# Side-chain changes in a minibinder against an FeS cluster biogenesis protein

The target was an FeS cluster biogenesis domain-containing protein from unclassified Chloroflexota, possibly a single domain of it. Its site comprised strands bearing L41, L43 and F87, a neighbouring surface around Y28 and Q38, and charged residues including R22, D44, D45 and D83.

Target sequence: MVELTPVALEKLNEVRGAAPERPILRVYVAGRSCSGYQYGLALDDAPSTDDTVFERGGITIAVDPVSAPYVEGATIDHVETSDGTGFTVRNERYASDGGCGSGGCACGNR

Starting binder, 71 residues: PPPGAFEILFVFPNGDMSEREADRFLNNERRRVLNILRRRGASREALREVRREFRRQKRRVKRILRRRRSQ

The two are predicted to dock like this:
């Protein structure tokens, strides 16, 4: 399951309210680094064929089949910094596997 | 954004990602999004809007990482 923090849920409801024609939250993997997987978020009007579709916090979430194994267990948060506001996505299943601190860039260490 | 395009949300880069790594990931993210949209038959206008949005996100990410590097 994907988890949404209360702050992320509030912000997603805000941006979804401004774009009611795109009610679906799309989550996808952008790539992998030594810091773990990098994810992207978008608002979409409908799921695609073969998407994994589920609901969390009243939000319908769609994930493409390539991204689905890596999105499972992810937590979506929202932060506000001096550089602006934005979302973060982390996944504890891959945080240590994707980290390079313990053995260099041993990303296949599993 | 035009019909058939996504509204791309801003996601901060993870951890201590370098500017070079961030650029690579935004390029990869753009490629993945464009592939999804092409498979759905999105118009050229929709694809162009997505490319423009990722250009904006690259600028923002680079600014953030440069500020983080200052300390």
């Amino acid at each position: 399951m994907v988890e949404l923090t209360p702050v992320a849920l509030e912000k997603l409801n805000e941006v979804r309210g401004a774009a009611p024609e795109r009610p679906i939250l799309r989550v996808y993997v952008a790539g992998r680094s030594c810091s773990g997987y990098q994810y992207g978020l978008a608002l979409d009007d409908a799921p695609s064929t073969d998407d994994t579709v589920f609901e969390r916090g009243g939000i319908t979430i769609a994930v493409d089949p390539v991204s689905a194994p890596y999105v499972e267990g992810a937590t979506i948060d929202h932060v506000e910094t001096s550089d602006g506001t934005g979302f973060t996505v982390r996944n504890e299943r891959y945080a240590s596997d994707g980290g390079c601190g313990s053995g260099g860039c041993a990303c296949g260490n599993r | 954004p035009p019909p058939g395009a996504f509204e791309i949300l801003f996601v901060f880069p993870n951890g201590d990602m370098s500017e070079r790594e961030a650029d690579r990931f935004l390029n990869n993210e753009r490629r993945r999004v464009l592939n999804i949209l092409r498979r759905r038959g999105a118009s050229r206008e929709a694809l162009r809007e997505v490319r423009r949005e990722f250009r904006r996100q690259k600028r923002r990410v680079k600014r953030i990482l440069r500020r983080r590097r200052s300390q």

The binder approached the site with an extended N-terminal segment and two helices. All structures, and all gains, losses and neutral effects reported here, were computed rather than measured. Each trial altered the parent sequence, meaning the best design at that point.

## Trial 1: F10->V

With F10->V, binding was expected to decrease sharply relative to the parent sequence. Binder F10 had formed a backbone hydrogen bond with target F87, but the variant could not be placed reliably. Valine can make the same bond, so this contact did not explain the loss. The ring may have helped hold the binder in shape.

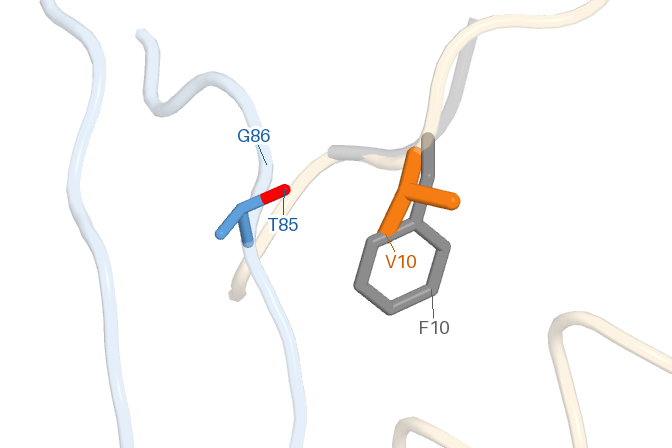
Binder change F10->V near target T85 and G86, with the old side chain gray, the new one orange and target residues blue. These views use one predicted model apiece and draw its polar contacts as dashes; a bond that most other predictions lack is treated as absent in the text.

## Trial 2: F6->R/E7->A/L9->I/R60->M

After F6->R/E7->A/L9->I/R60->M, the binder was modelled as binding far more loosely, and its position was uncertain. Previously, binder F6 had rested against target R26, A42 and D44, E7 and L9 had paired with the target's L43 and L41 backbone, and R60 had hydrogen-bonded to target T85. No single change could be blamed.

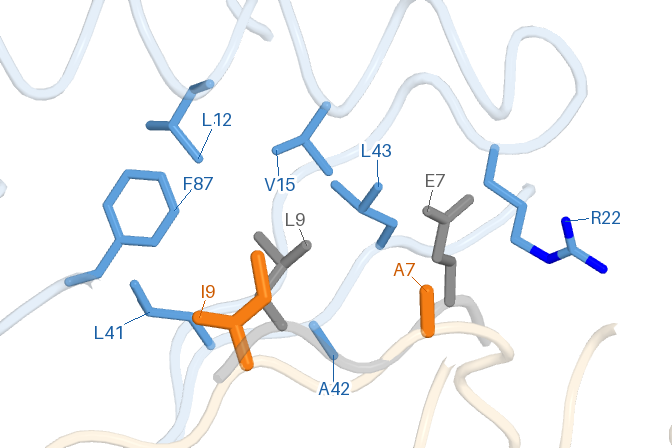
Binder changes L9->I and E7->A near target L41, L43 and F87.

## Trial 3: E7->L

Following E7->L, the binder was predicted to bind about as tightly as the parent sequence, which was retained. Leucine preserved both the backbone pairing and the side-chain packing with target L43, suggesting that the charge was dispensable.

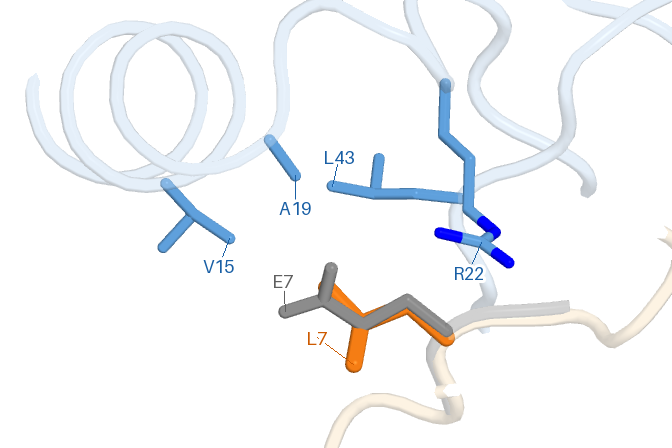
Binder change E7->L near target V15, R22 and L43.

## Trial 4: F6->P/E29->A

Compared with the parent sequence, the binder carrying F6->P/E29->A showed a predicted affinity gain, and both changes were kept. Binder P6 touched only target D44, while A29 lost the hydrogen bond to target Y28 and most of its packing. Elsewhere, binder L9 reached target A42 and N28 bonded to the target's A30 backbone. Smaller side chains may have allowed a better overall fit.

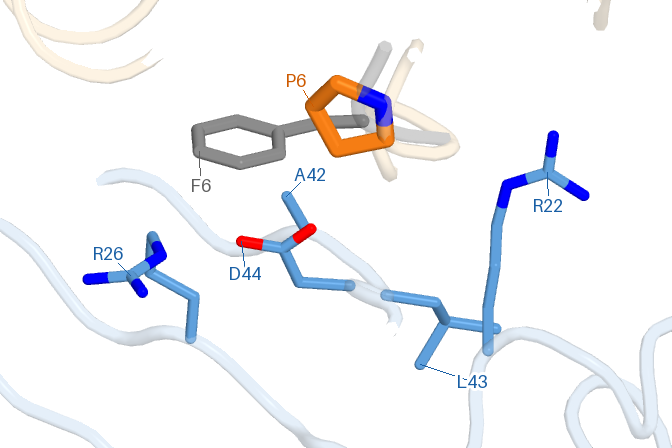
Binder change F6->P near target R26, A42 and D44.

## Trial 5: E7->L/F12->L/R32->I/I36->R

Once E7->L/F12->L/R32->I/I36->R was introduced, binding was expected to increase, and this became the parent sequence. Binder L12 kept its backbone bond to target F87, exchanging contact with V79 for G84. Binder I32 gave up arginine's hydrogen bonds but lay against target Y28 and A30. Binder R36, despite nearby target R26, added a salt bridge to D44 and hydrogen bonds to A46 and S48. Since E7->L alone had been neutral, the benefit probably arose among the other changes.

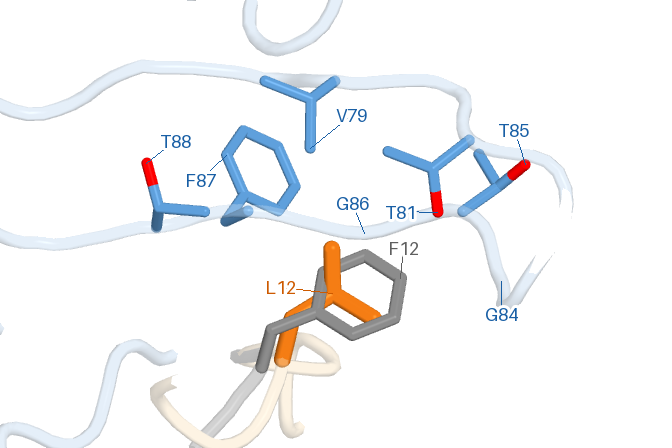
Binder change F12->L near target V79 and G84 through T88.

## Trial 6: F25->I

After F25->I, the binder was predicted to bind tighter, and the change was carried forward. Isoleucine stayed against target A30 and Q38 but left Y39. Binder V11 gained packing on target G40, and N14 gained hydrogen bonds to Q38 and V89, although R36 lost its links to target D44 and A46. The smaller hydrophobic group may have let the extended segment settle more closely.

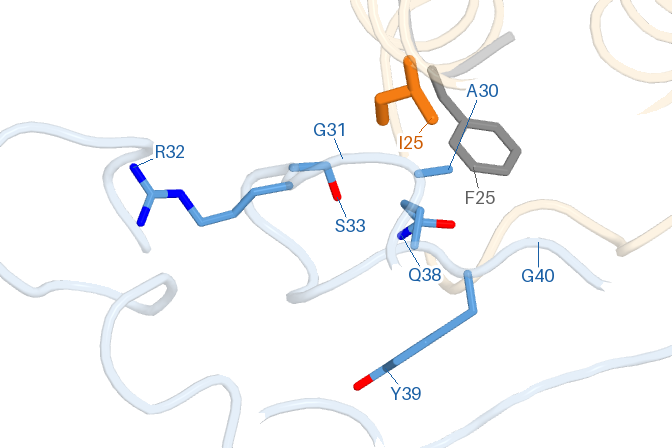
Binder change F25->I near target A30, Q38 and Y39.

## Trial 7: A5->P

Following A5->P, the binder was predicted to bind less tightly, so alanine stayed. Position 5 kept its backbone bond to target R22, but binder P1 and P2 lost theirs, and binder R36 regaining target D44 evidently did not compensate. Proline's restricted backbone may have redirected the N-terminus.

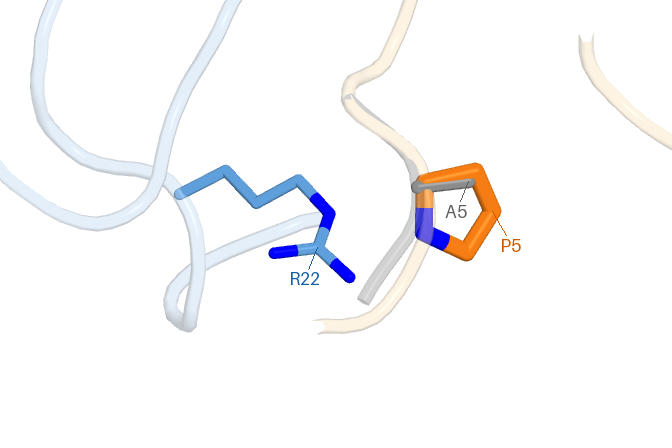
Binder change A5->P near target R22.

## Trial 8: I25->K/R40->F/R68->H

Relative to the parent sequence, I25->K/R40->F/R68->H produced a large predicted affinity loss, with no dependable binding arrangement. The changes put a charge against target A30 and Q38, removed the binder's R40 salt bridges to target D44 and D45, and shortened the side chain touching target D83. Any of these could have contributed.

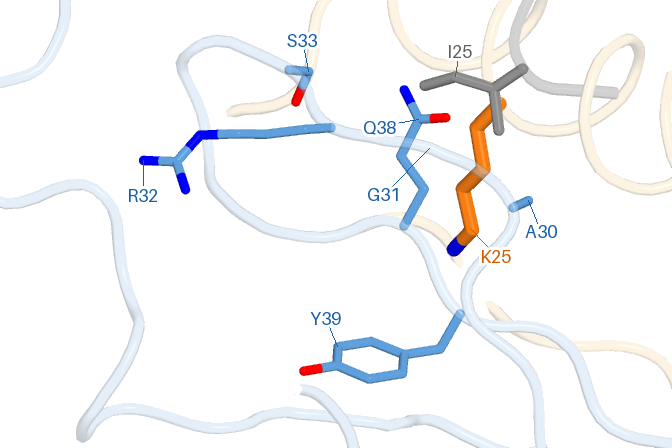
Binder change I25->K near target A30 and Q38.

## Trial 9: L7->K/N14->P

With L7->K/N14->P, binding was expected to stay level, and the parent sequence stood. Binder K7 contacted target L43 as glutamate and leucine had, consistent with a position indifferent to charge. Binder P14 replaced hydrogen bonds to target Q38 and V89 with packing on Q38.

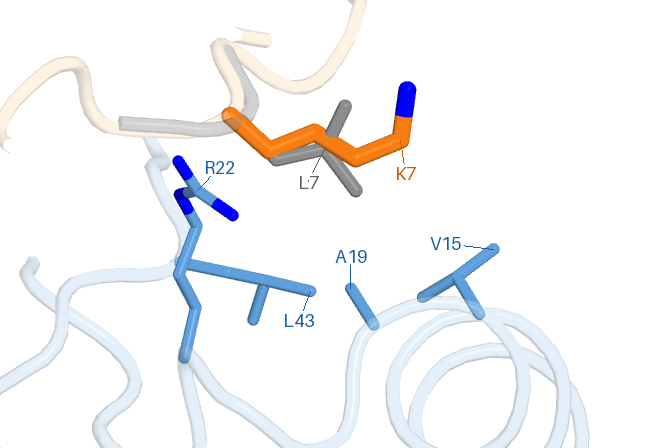
Binder change L7->K near target V15, R22 and L43.

## Trial 10: L9->R/F10->L

After L9->R/F10->L, the binder was computed to bind much more loosely, and neither change was kept. Binder R9 retained the backbone bond to target L41 but lost leucine's packing on L41, L43 and F87, while binder L10 no longer paired with F87. Arginine probably suited this nonpolar patch poorly, although replacing F10 had already been costly by itself.

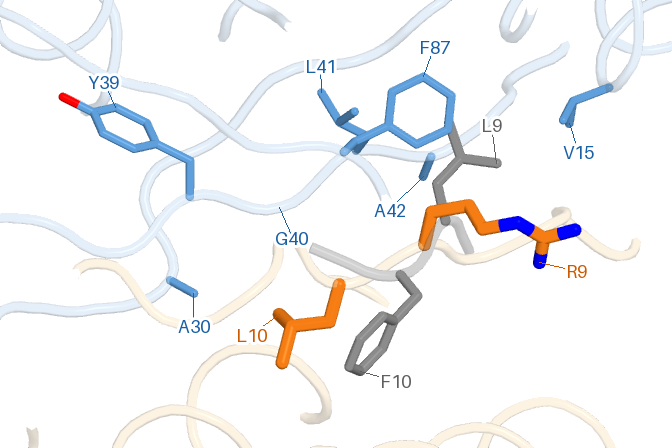
Binder changes L9->R and F10->L near target G40, L41 and F87.

## Trial 11: V11->I/N14->P/R40->K

Following V11->I/N14->P/R40->K, the binder was predicted to match the parent sequence, which remained in place. Binder I11 still packed against target L41 and F87, P14 traded hydrogen bonds for contact with target S35 and Q38, and K40 kept the salt bridges to target D44 and D45. Preserving hydrophobicity at 11 and positive charge at 40 apparently sufficed.

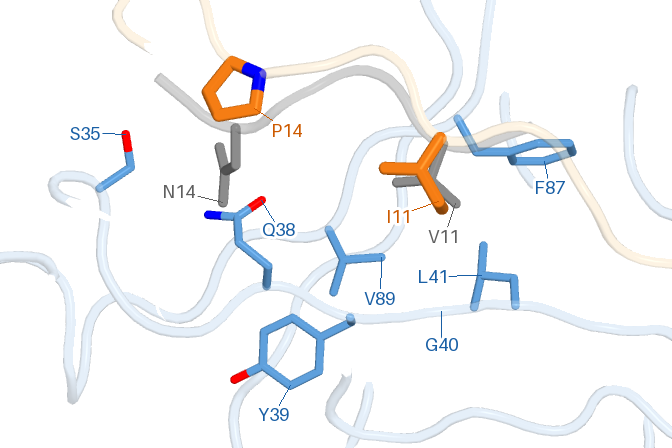
Binder changes V11->I and N14->P near target Q38, L41 and F87.

## Trial 12: D16->L/R60->H/I64->L/R68->V

Against the parent sequence, the binder carrying D16->L/R60->H/I64->L/R68->V showed a predicted loss of affinity and was dropped. Binder L16 kept the backbone bond to target S35. However, H60 lost target T85, V68 lost target D83, and L64 only grazed target D83 and G84. Loosening of the second helix from the target was the probable cause.

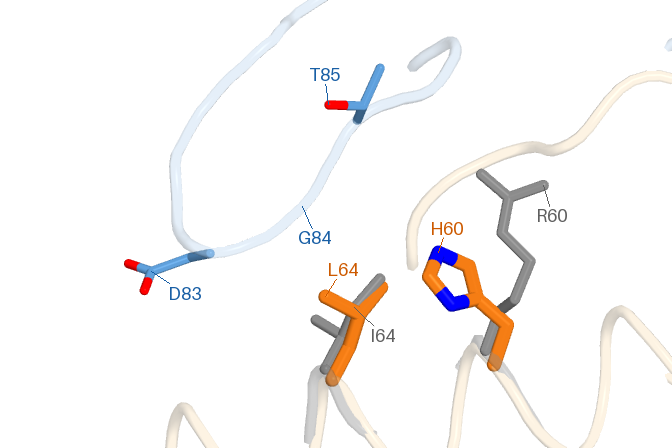
Binder changes I64->L and R60->H near target D83, G84 and T85.

## Trial 13: L12->T/G15->Y/D16->H/R36->E

Once L12->T/G15->Y/D16->H/R36->E was introduced, binding was expected to fall steeply, and the variant was set aside. Binder T12 kept its backbone bond to target F87 but lost the surrounding packing, and neither Y15 nor H16 held a stable contact. Binder E36 still bonded to target S48. Removing the like-charge pairing with target R26 did not rescue the combination, perhaps because glutamate now lay near target D44.

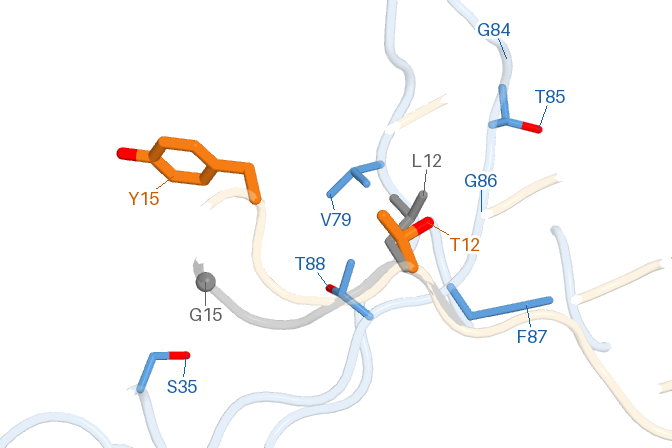
Binder changes L12->T and G15->Y near target S35, T85 and T88.

## Trial 14: P1->S/G4->L/V61->A

After P1->S/G4->L/V61->A, the binder was predicted to bind tighter, giving a new parent sequence. Binder S1 released target R22, and position 61 remained away from the target. Where glycine had made no lasting contact, binder L4 packed against target E21, R22 and D45 and formed a backbone bond to D45. This anchor plausibly drove the gain, though it was not tested alone.

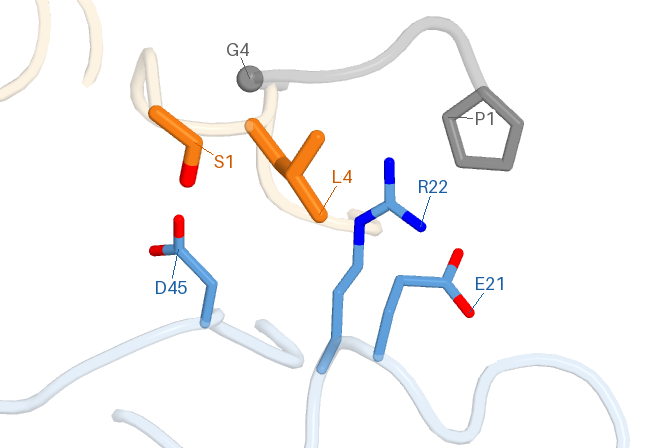
Binder changes G4->L and P1->S near target E21, R22 and D45.

## Trial 15: L9->Q/R40->G/Q71->L

Following L9->Q/R40->G/Q71->L, the binder was predicted to bind far less tightly, and the parent sequence was kept. Binder Q9 still touched target L41 and F87 but exchanged L43 for V15. Binder G40 lost the salt bridge to target D45, L71 lost the hydrogen bond to target S82, and the L4 anchor loosened. A polar amide among nonpolar residues and a helix-weakening glycine were both possible causes.

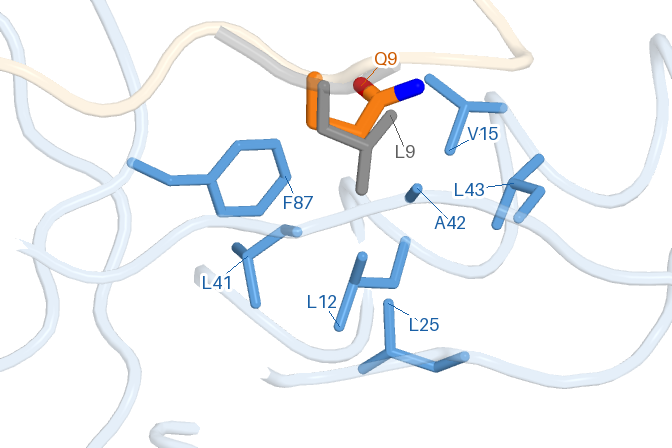
Binder change L9->Q near target V15, L41, L43 and F87.

## Trial 16: L9->K/N14->E

In comparison to the parent sequence, L9->K/N14->E gave a large predicted affinity loss and was not retained. Binder K9 kept leucine's contacts and added target V15, but placing a charge in this nonpolar patch was probably costly. Binder E14 kept only its backbone bond to target Q38, losing the link to Y37, and the L4 anchor again loosened.

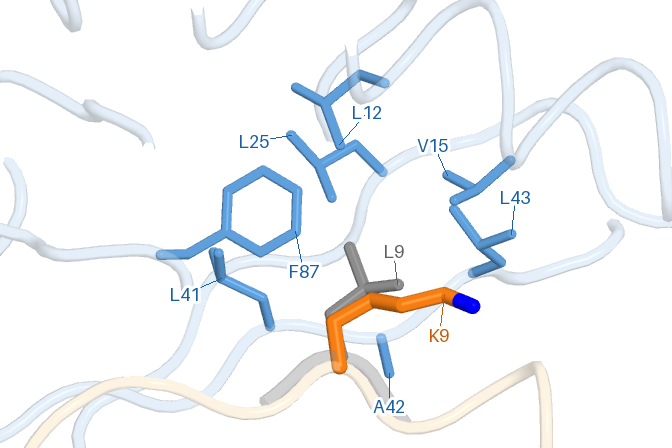
Binder change L9->K near target V15, L41, L43 and F87.

## Trial 17: L9->T/L12->K/N28->K/R67->W

With L9->T/L12->K/N28->K/R67->W, binding was expected to decrease greatly, and the changes were discarded. No trustworthy complex emerged. Both leucines that had packed around target F87 became polar, a plausible cause, but the residues contacting target A30 and D83 changed as well.

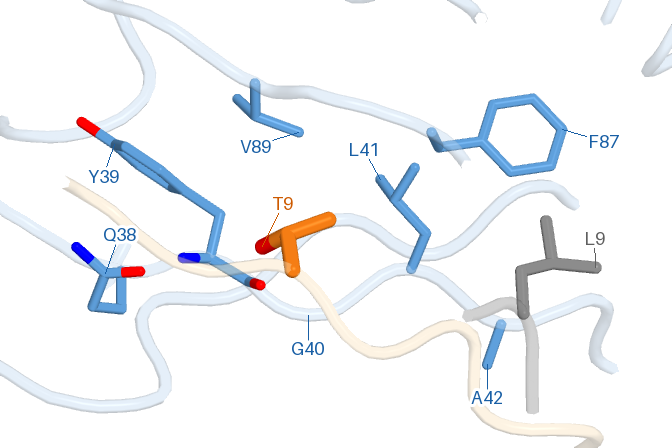
Binder change L9->T, overlaid on the earlier design's pose, near target L41, A42 and F87.

## Final design and requirements of the target

The best design came from trial 14 and carried P1->S/G4->L/F6->P/E7->L/F12->L/F25->I/E29->A/R32->I/I36->R/V61->A. Its interface was modelled with confidence, and it was predicted to bind far better than the starting binder.

Final sequence: SPPLAPLILFVLPNGDMSEREADRILNNARRIVLNRLRRRGASREALREVRREFRRQKRRAKRILRRRRSQ

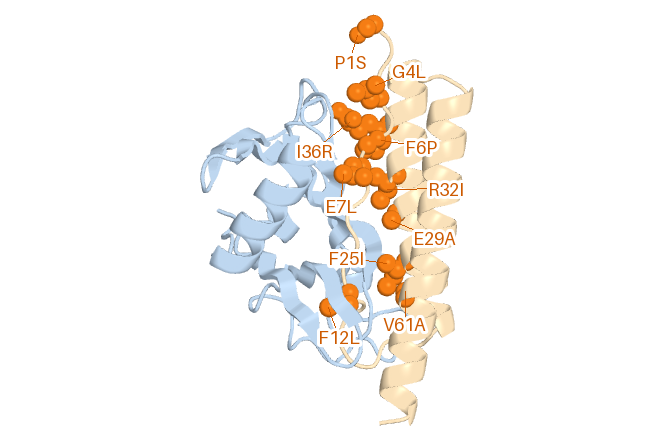
The final complex, with the target pale blue, the binder pale orange and side chains differing from the start as orange spheres.

The predictions favored an extended binder segment pairing with the backbone of target L41, L43 and F87, with leucine at 9, phenylalanine at 10, valine or isoleucine at 11 and leucine at 12. Every variant with a polar residue at 9 or 12 fared much worse, though always alongside other changes. Binder position 7 tolerated either charge or leucine, and 14 accepted proline.

Around this core, the predictions favored binder L4 against target E21, R22 and D45, and compact nonpolar residues at binder positions 25, 29 and 32, facing target Y28, A30 and Q38. They also favored R36 and a positive residue at 40 near target D44 and D45, with binder R60, I64 and R68 along target D83 to T85. Choices to avoid were replacing F10, placing proline at 5, putting charge into the nonpolar patch and stripping the second helix of its contacts.